User: Which surface of the target does this 73-residue minibinder cover? The target is a DUF721 domain-containing protein from an Actinomycetes bacterium, possibly just one domain of it.

Target sequence: MGRDGLPPADARPSSRTSARTDRAEPVGSVLGELVRTRPWSEGMALGRLGRAWIEVVGERLAAECQPVRIQGSLLIVRASSAAWAAQVRFLAAEVARNANRLLRKEAIETVKVVVEVPR

Starting binder: SEEEFEKLKEKLKKFLLKQLQEKAKGNPKAMKKGRKLLKKTYKQMENAEDIEELVNFAGGFAYDLEEIVKENQ

This is the structural model for those sequences.
């Protein structure tokens, strides 16, 4: 056992029987569709914001919060404390404008802030 | 189902590794930074609660890897 893909007349996942591929999901086909999806593009945009976060919120806030998710037009930010969360919320319109400038499109309309539990 | 979710997670992890190997090929600095990024991304994916989060993390990895390669050419 332990070899993969081999044979007994059992459940070997062998390439020679790939004409009978009804058990296996084609990796390329599934992944090809995923990279065209909204969640993938949202992830790339989040990566963009994260890499340039100082440009979005300034050096002071960037030390105390991070962007954690883009969901539709919503940017979710996690702050290290309630005080820092309040600061981000106070500046939410500026954060959205700066994020959209960086993304070069009107992607973000709303900023939601959650507070991280101390580690 | 939970089994389908875990299977997708593993397939996506393998895909990200292949992307790293292909895009950072011949570039030791990018490979080193990319492996560090991949390790971080795998941890995020282990905590993902749904497919959307998995795909979010993978997209973020793809973006960051492209930037790492550009920065170290």
């Amino acid at each position: 056992m332990g070899r993969d893909g081999l044979p007994p007349a059992d459940a070997r996942p062998s390439s020679r029987t790939s004409a009978r591929t009804d058990r296996a999901e084609p990796v390329g086909s599934v992944l090809g569709e995923l990279v065209r999806t909204r969640p993938w593009s949202e992830g790339m945009a989040l990566g963009r914001l994260g890499r340039a976060w100082i440009e979005v919120v300034g050096e002071r806030l960037a030390a105390e919060c991070q962007p954690v998710r883009i969901q539709g037009s919503l940017l979710i930010v996690r702050a290290s404390s309630a005080a820092w969360a309040a600061q981000v919320r106070f500046l939410a319109a500026e954060v959205a404008r700066n994020a959209n400038r960086l993304l070069r499109k009107e992607a973000i309309e709303t900023v939601k802030v959650v507070v991280e539990v101390p580690r | 189902s939970e089994e389908e979710f875990e299977k997708l997670k593993e397939k996506l992890k393998k895909f990200l590794l292949k992307q790293l190997q292909e895009k950072a090929k011949g570039n030791p600095k990018a490979m080193k930074k990319g492996r560090k990024l991949l390790k971080k991304t795998y941890k995020q994916m282990e905590n993902a609660e749904d497919i959307e989060e998995l795909v979010n993390f993978a997209g973020g990895f793809a973006y960051d890897l492209e930037e790492i390669v550009k920065e170290n050419q």

Reply: It covers a mostly helical surface. The target's Leu31, Leu34, Pro39 and Trp40 form a hydrophobic patch, continuing past Gly43, Met44 and Gly47, with Arg51 and Arg69 at the edges. The binder lays its third helix along this surface, supported by its first. All structures and effects here come from prediction, with no binding measured. Each mutant is compared with the parent, the best binder so far.

User: I can only afford mutants predicted to improve binding. Does Tyr63→His qualify?

Reply: It doesn't; predicted binding is about flat. Histidine keeps tyrosine's contacts with target Met44, Gly47 and Arg48. The hydrogen bond to Arg48 goes, as does binder Asp64's salt bridge to target Arg51, so neither seems essential.

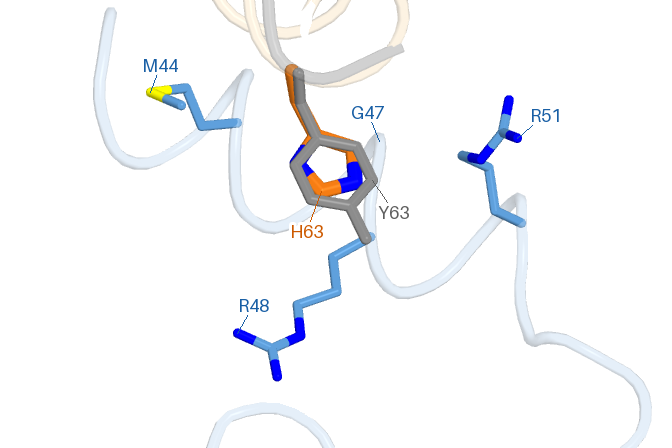
Tyr63→His beside target Met44, Gly47, Arg48 and Arg51, with the old side chain gray, the new one orange and target residues blue. Throughout, dashed lines are the polar contacts of just the one model drawn; some don't hold up in repeat predictions, and the text doesn't count them.

User: How would Asp50→Ser + Tyr63→Phe change engagement with the target?

Reply: It greatly weakens modelled engagement, and the binder moves. Phenylalanine keeps the ring contacts but cannot hydrogen-bond to target Arg48, while serine loses the binder loop's faint contact with target Arg69. Histidine gives up that hydrogen bond harmlessly, so its loss alone is an unlikely explanation.

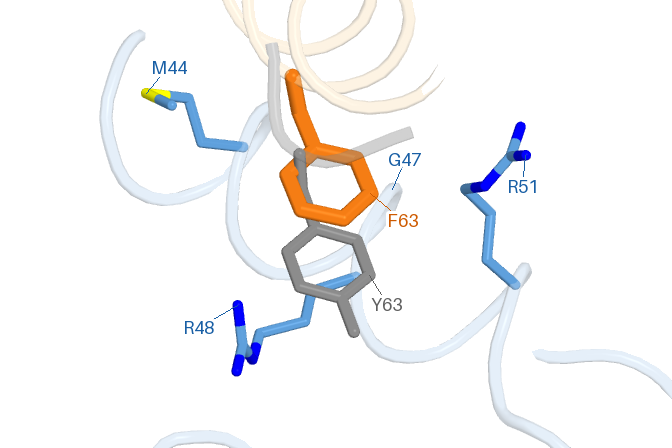
Tyr63→Phe near target Met44, Gly47 and Arg48.

User: Summarise the binding consequence of Leu8→Val + Phe15→Ala.

Reply: Sharply reduced predicted binding, with no reliable placement of the binder. In the parent, Phe15 rests against target Leu31 and Leu8 grazes target Leu34. Shrinking both probably strips hydrophobic support from the first helix.

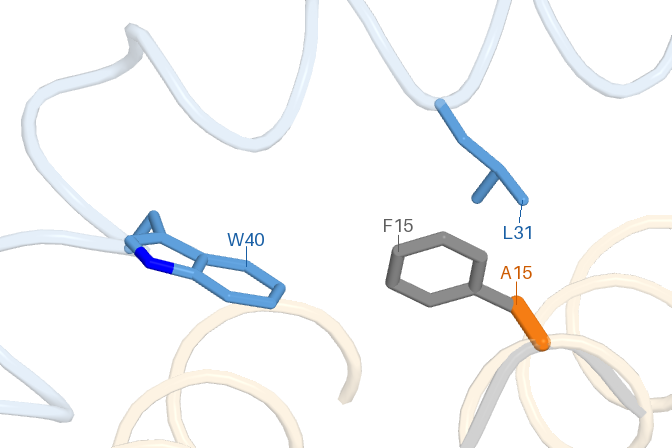
Phe15→Ala near target Leu31 and Trp40.

User: Does Lys11→Tyr + Glu53→Lys earn a place in my budget?

Reply: It doesn't; predicted binding falls steeply and the docking becomes uncertain. Binder Lys11 only brushes target Leu31, but Glu53 forms a salt bridge with target Arg69. Lysine there could repel the arginine, though the tyrosine may also contribute.

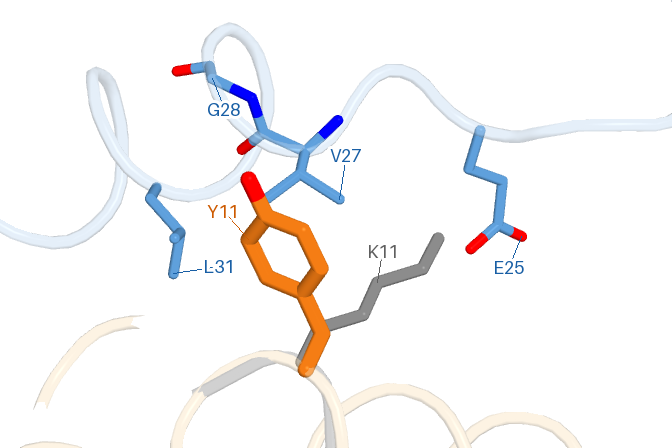
Lys11→Tyr near target Val27, Gly28 and Leu31.

User: What would Asn56→Lys + Glu66→Trp do to engagement?

Reply: It is expected to weaken it severely, leaving no trustworthy binding mode. The parent's Asn56 hydrogen-bonds to the backbone of target Pro39, and its Glu66 skims target Met44. Lysine may disrupt that bond or tryptophan may be too bulky; the pair cannot tell us which.

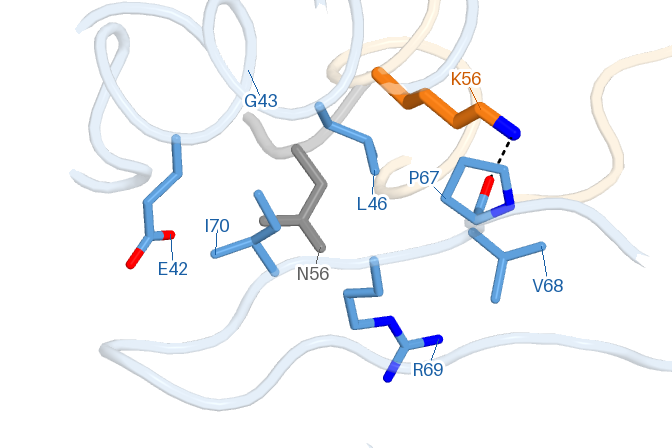
Asn56→Lys near target Glu42, Gly43, Arg69 and Ile70.

User: Sum up the effect of Val55→Ile.

Reply: Enhanced predicted binding, so this mutant becomes the parent. Isoleucine meets the same target residues as valine, Leu34, Pro39 and Trp40, and its extra carbon probably fills the patch more snugly. Binder Asn56 also gains a hydrogen bond to target Glu42.

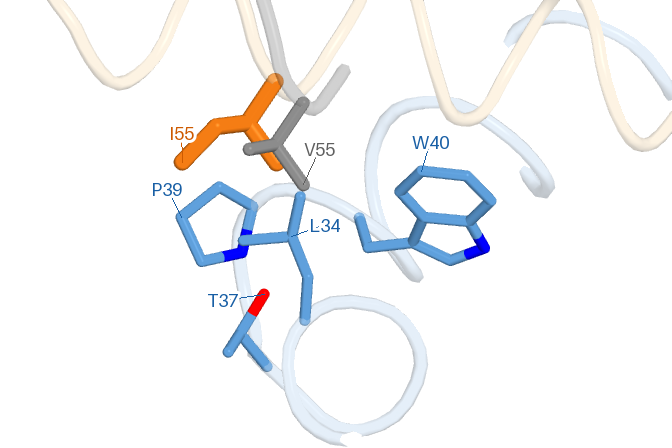
Val55→Ile among target Leu34, Thr37, Pro39 and Trp40.

User: Is Glu67→Asp worth paying for?

Reply: No; predicted binding drops heavily, and no dependable complex emerges. The parent's Glu67 lies against target Arg51. Aspartate keeps the charge but is a carbon shorter and less suited to helices, so reach or helix stability may matter here.

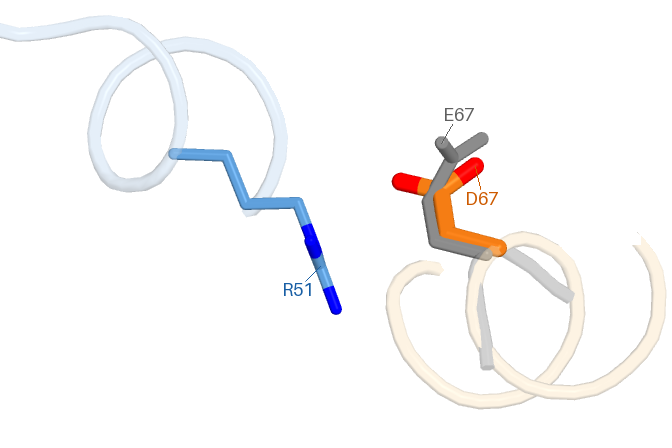
Glu67→Asp beside target Arg51.

User: How would engagement respond to Phe15→Glu + Glu66→Met?

Reply: It weakens greatly in the prediction, with the binder's position unresolved. This parent's Phe15 contacts both Leu31 and Trp40 on the target, whereas Glu66 is marginal to target Met44. Putting a charge against the hydrophobic patch is the likelier culprit, though it isn't tested alone.

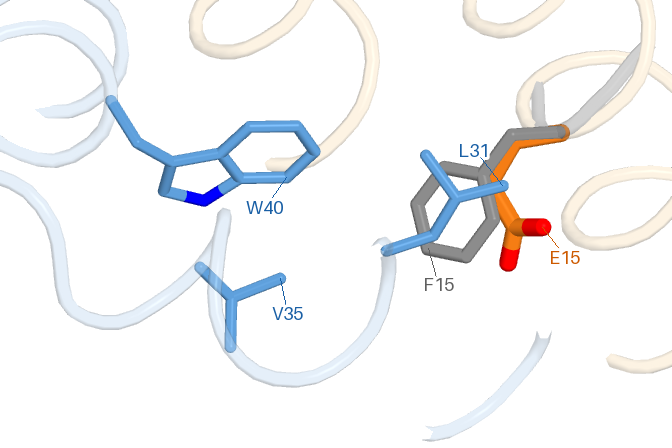
Phe15→Glu near target Leu31, Val35 and Trp40.

User: Give me the binding consequence of Gly60→Asn + Glu67→Ser.

Reply: Much lower predicted binding, without a credible docked arrangement. Binder Gly60 lightly touches target Gly43 and Met44, where a polar amide may fit poorly. Serine also shortens the side chain facing target Arg51, and the aspartate result suggests that could be damaging enough.

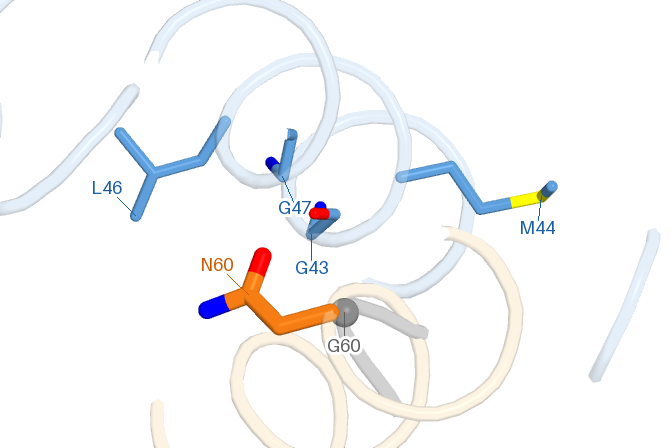
Gly60→Asn near target Gly43, Met44, Leu46 and Gly47.

User: Does Lys11→Tyr + Phe15→Leu qualify for the budget?

Reply: It doesn't; computed binding goes far down, and the binder finds no convincing fit. Leucine is hydrophobic but may not span target Leu31 and Trp40 as phenylalanine does. Tyrosine, replacing a lysine at the fringe of Leu31, has now appeared in two poor mutants, so blame remains unassigned.

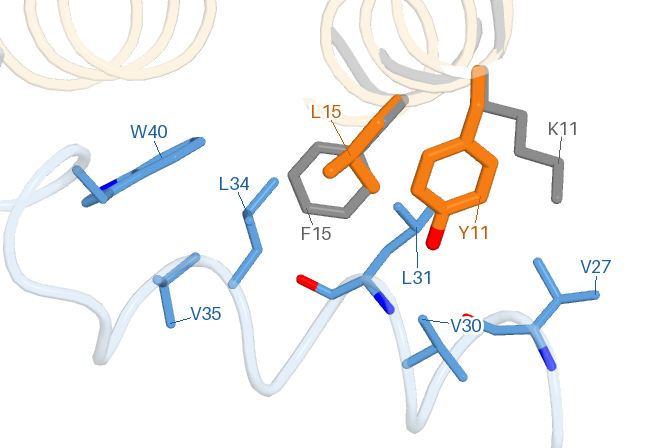
Lys11→Tyr + Phe15→Leu near target Val27, Leu31, Leu34 and Trp40.

User: How would Asn56→Gln + Asp64→Asn alter engagement?

Reply: It strengthens predicted engagement, and both edits carry forward. Gln56 keeps the hydrogen bond to target Glu42, trades the backbone bond to Pro39 for one to Ile70, and nestles against Pro39, Glu42 and Gly43. Asn64 turns a salt bridge with target Arg51 into a hydrogen bond.

Elsewhere, binder Glu53 regains its salt bridge to target Arg69, and binder Gly60 its backbone hydrogen bond to target Gly43. Glutamine's longer reach is a plausible cause, but neither edit is isolated.

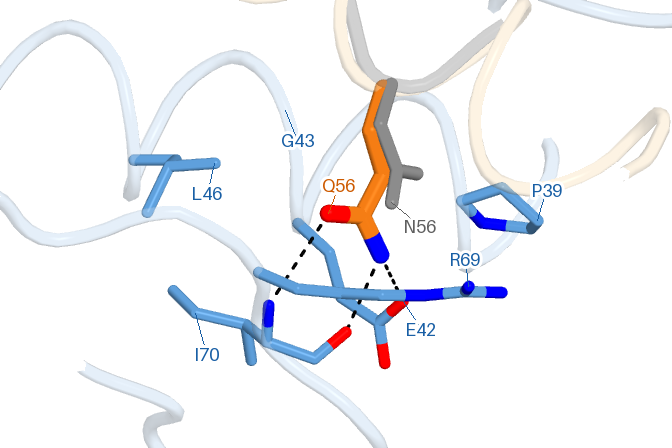
Asn56→Gln among target Pro39, Glu42, Gly43 and Ile70.

User: Summarise what Asp50→Ser + Phe57→Tyr means for binding.

Reply: Reduced predicted binding. Binder Asp50 now has a salt bridge to target Arg69, which serine cannot keep, while either ring at 57 just grazes target Val68. The binder repositions, and its Asn64 loses the bond to target Arg51. The missing charge is a reasonable suspect.

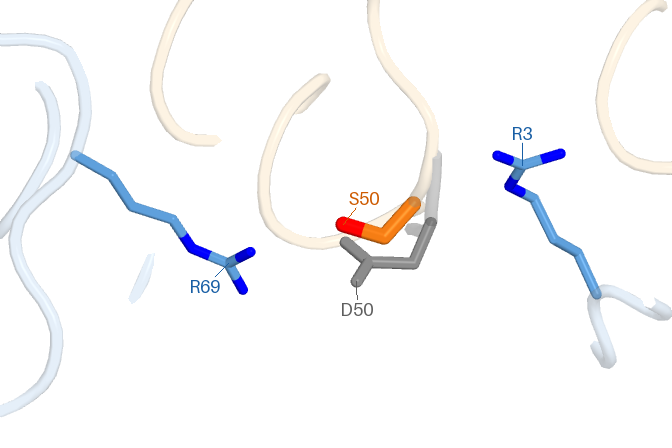
Asp50→Ser near target Arg3 and Arg69.

User: Would Gln56→Tyr justify the expense?

Reply: No; predicted binding declines steeply. Tyrosine still bonds to the backbone of target Ile70 and reaches Leu46 and Arg69, but loses the Glu42 hydrogen bond and the Pro39 contact. The binder shifts, and its Asp50 no longer pairs with Arg69. The ring seems too bulky for this polar network.

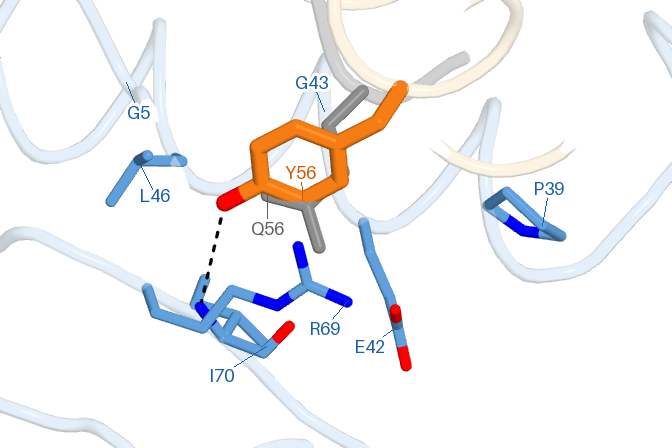
Gln56→Tyr near target Glu42, Leu46, Arg69 and Ile70.

User: What happens to engagement with Ile55→Gln + Gln56→Val?

Reply: Modelled engagement is far weaker, and the binder cannot be placed with confidence. Position 55 brings a polar amide to target Leu34, Pro39 and Trp40, while valine at 56 cannot hydrogen-bond through its side chain to target Glu42 or Ile70. Either mismatch might suffice.

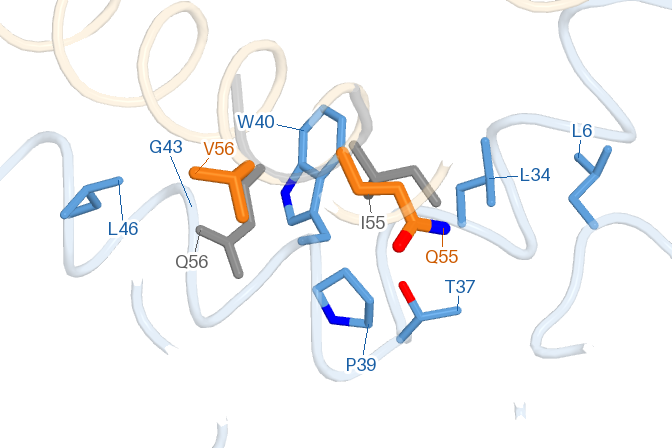
Ile55→Gln + Gln56→Val near target Leu34, Pro39, Trp40 and Gly43.

User: In brief, what does Ile55→Gly do to binding?

Reply: Greatly reduced binding is predicted. Glycine hardly reaches target Leu34, Pro39 and Trp40, and the binder settles differently. New contacts with target Arg51 and Arg69 don't compensate, presumably because the hydrophobic patch is left unfilled and glycine loosens the helix.

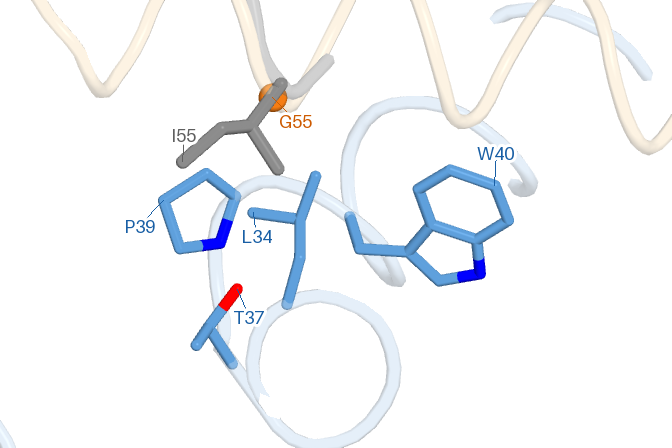
Ile55→Gly near target Leu34, Pro39 and Trp40.

User: Does Ile55→Tyr make the cut?

Reply: It doesn't; predicted binding goes down, though less than with glycine. Tyrosine touches target Leu34 and Pro39 but loses Trp40, and as the binder moves, its Leu12 leaves target Leu31. Shape appears to count for more than bulk here.

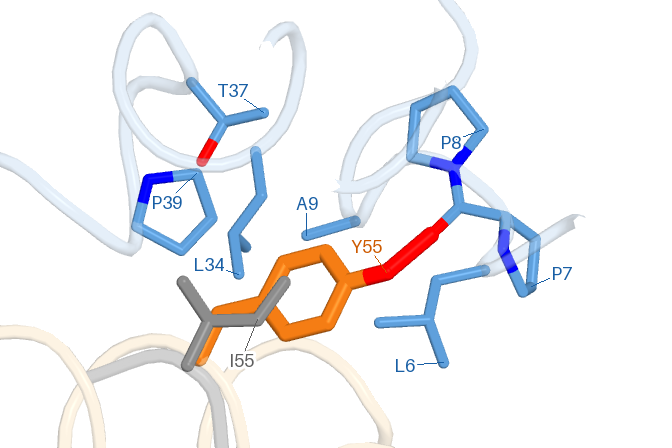
Ile55→Tyr near target Leu34, Thr37 and Pro39.

User: How would Glu52→Asp + Gly60→Val affect engagement?

Reply: It strengthens computed engagement, making this mutant the parent. Val60 keeps the backbone hydrogen bond to target Gly43 and adds nonpolar contact with Gly43 and Leu46. Asp52 stays against target Pro39 but gives up the salt bridge to Arg69.

The binder resettles, its Gln56 moving from target Pro39 to Leu46, its Glu53 leaning on Arg69 and its Tyr63 on Arg51. Valine plausibly fills space that glycine leaves empty, but the credit belongs to the pair.

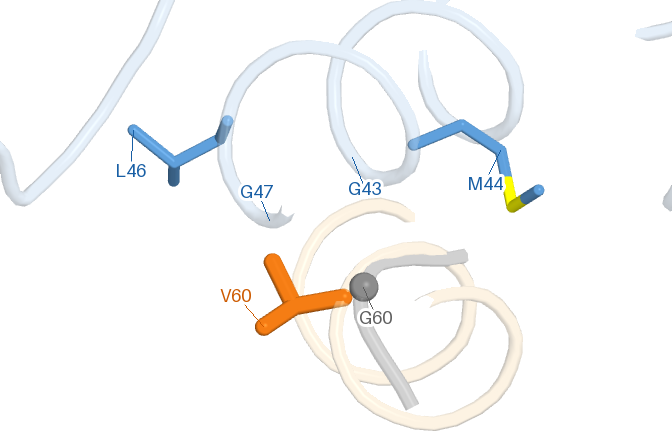
Gly60→Val among target Gly43, Met44, Leu46 and Gly47.

User: Summarise the consequence of Glu53→Asp + Ala62→Tyr.

Reply: Essentially unaltered predicted binding, so the parent stays. Asp53 keeps the salt bridge to target Arg69 with less packing, and Tyr62 extends alanine's contact with target Trp40 to Leu31 and Met44. However, binder Phe15 loses Trp40, Asp50 its salt bridge and Val60 its backbone bond. Gains and losses may cancel.

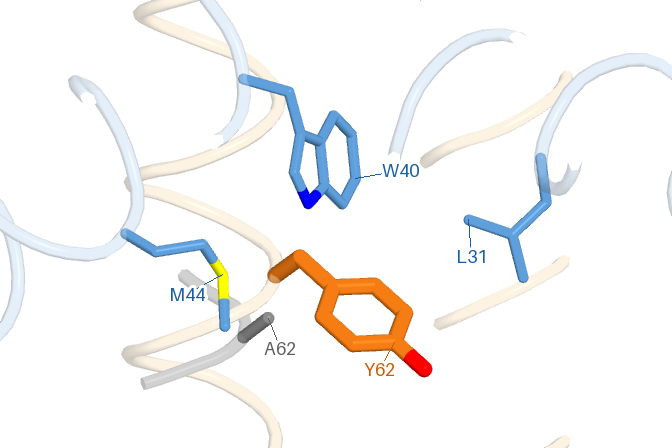
Ala62→Tyr near target Leu31, Trp40 and Met44.

User: Which design is best overall?

Reply: The one carrying Glu52→Asp + Val55→Ile + Asn56→Gln + Gly60→Val + Asp64→Asn. It is predicted to bind far better than the starting binder, with a confidently modelled interface.

Final binder: SEEEFEKLKEKLKKFLLKQLQEKAKGNPKAMKKGRKLLKKTYKQMENAEDIDELIQFAGVFAYNLEEIVKENQ

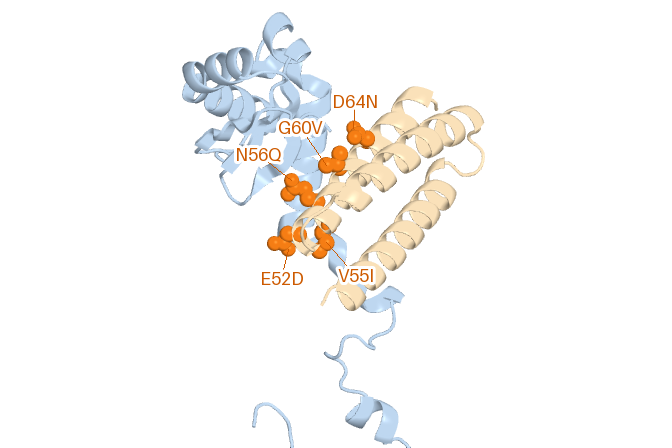
The whole final complex, with the target pale blue, the binder pale orange and side chains that differ from the start as orange spheres.

User: What does this target want from a binder?

Reply: The predictions favor well-fitted hydrophobic side chains over the target's Leu31, Leu34, Pro39 and Trp40: isoleucine at binder position 55, supported by Leu12 and Phe15. They favor glutamine at 56, bonding to target Glu42 and Ile70, and valine at 60 against target Gly43 and Leu46, although each arrives with a partner edit. A ring at 63, tyrosine or histidine, covers target Met44, Gly47 and Arg48.

At the edges, they favor acids at binder positions 50 and 53 for target Arg69, and glutamates at 67 and 71 for target Arg51, where a neutral amide serves at 64.

The clearest edits to avoid are glycine or tyrosine at 55, tyrosine at 56 and aspartate at 67. Replacing Phe15, removing the charge at 50 or reversing it at 53 also looks risky, though that evidence comes only from paired edits.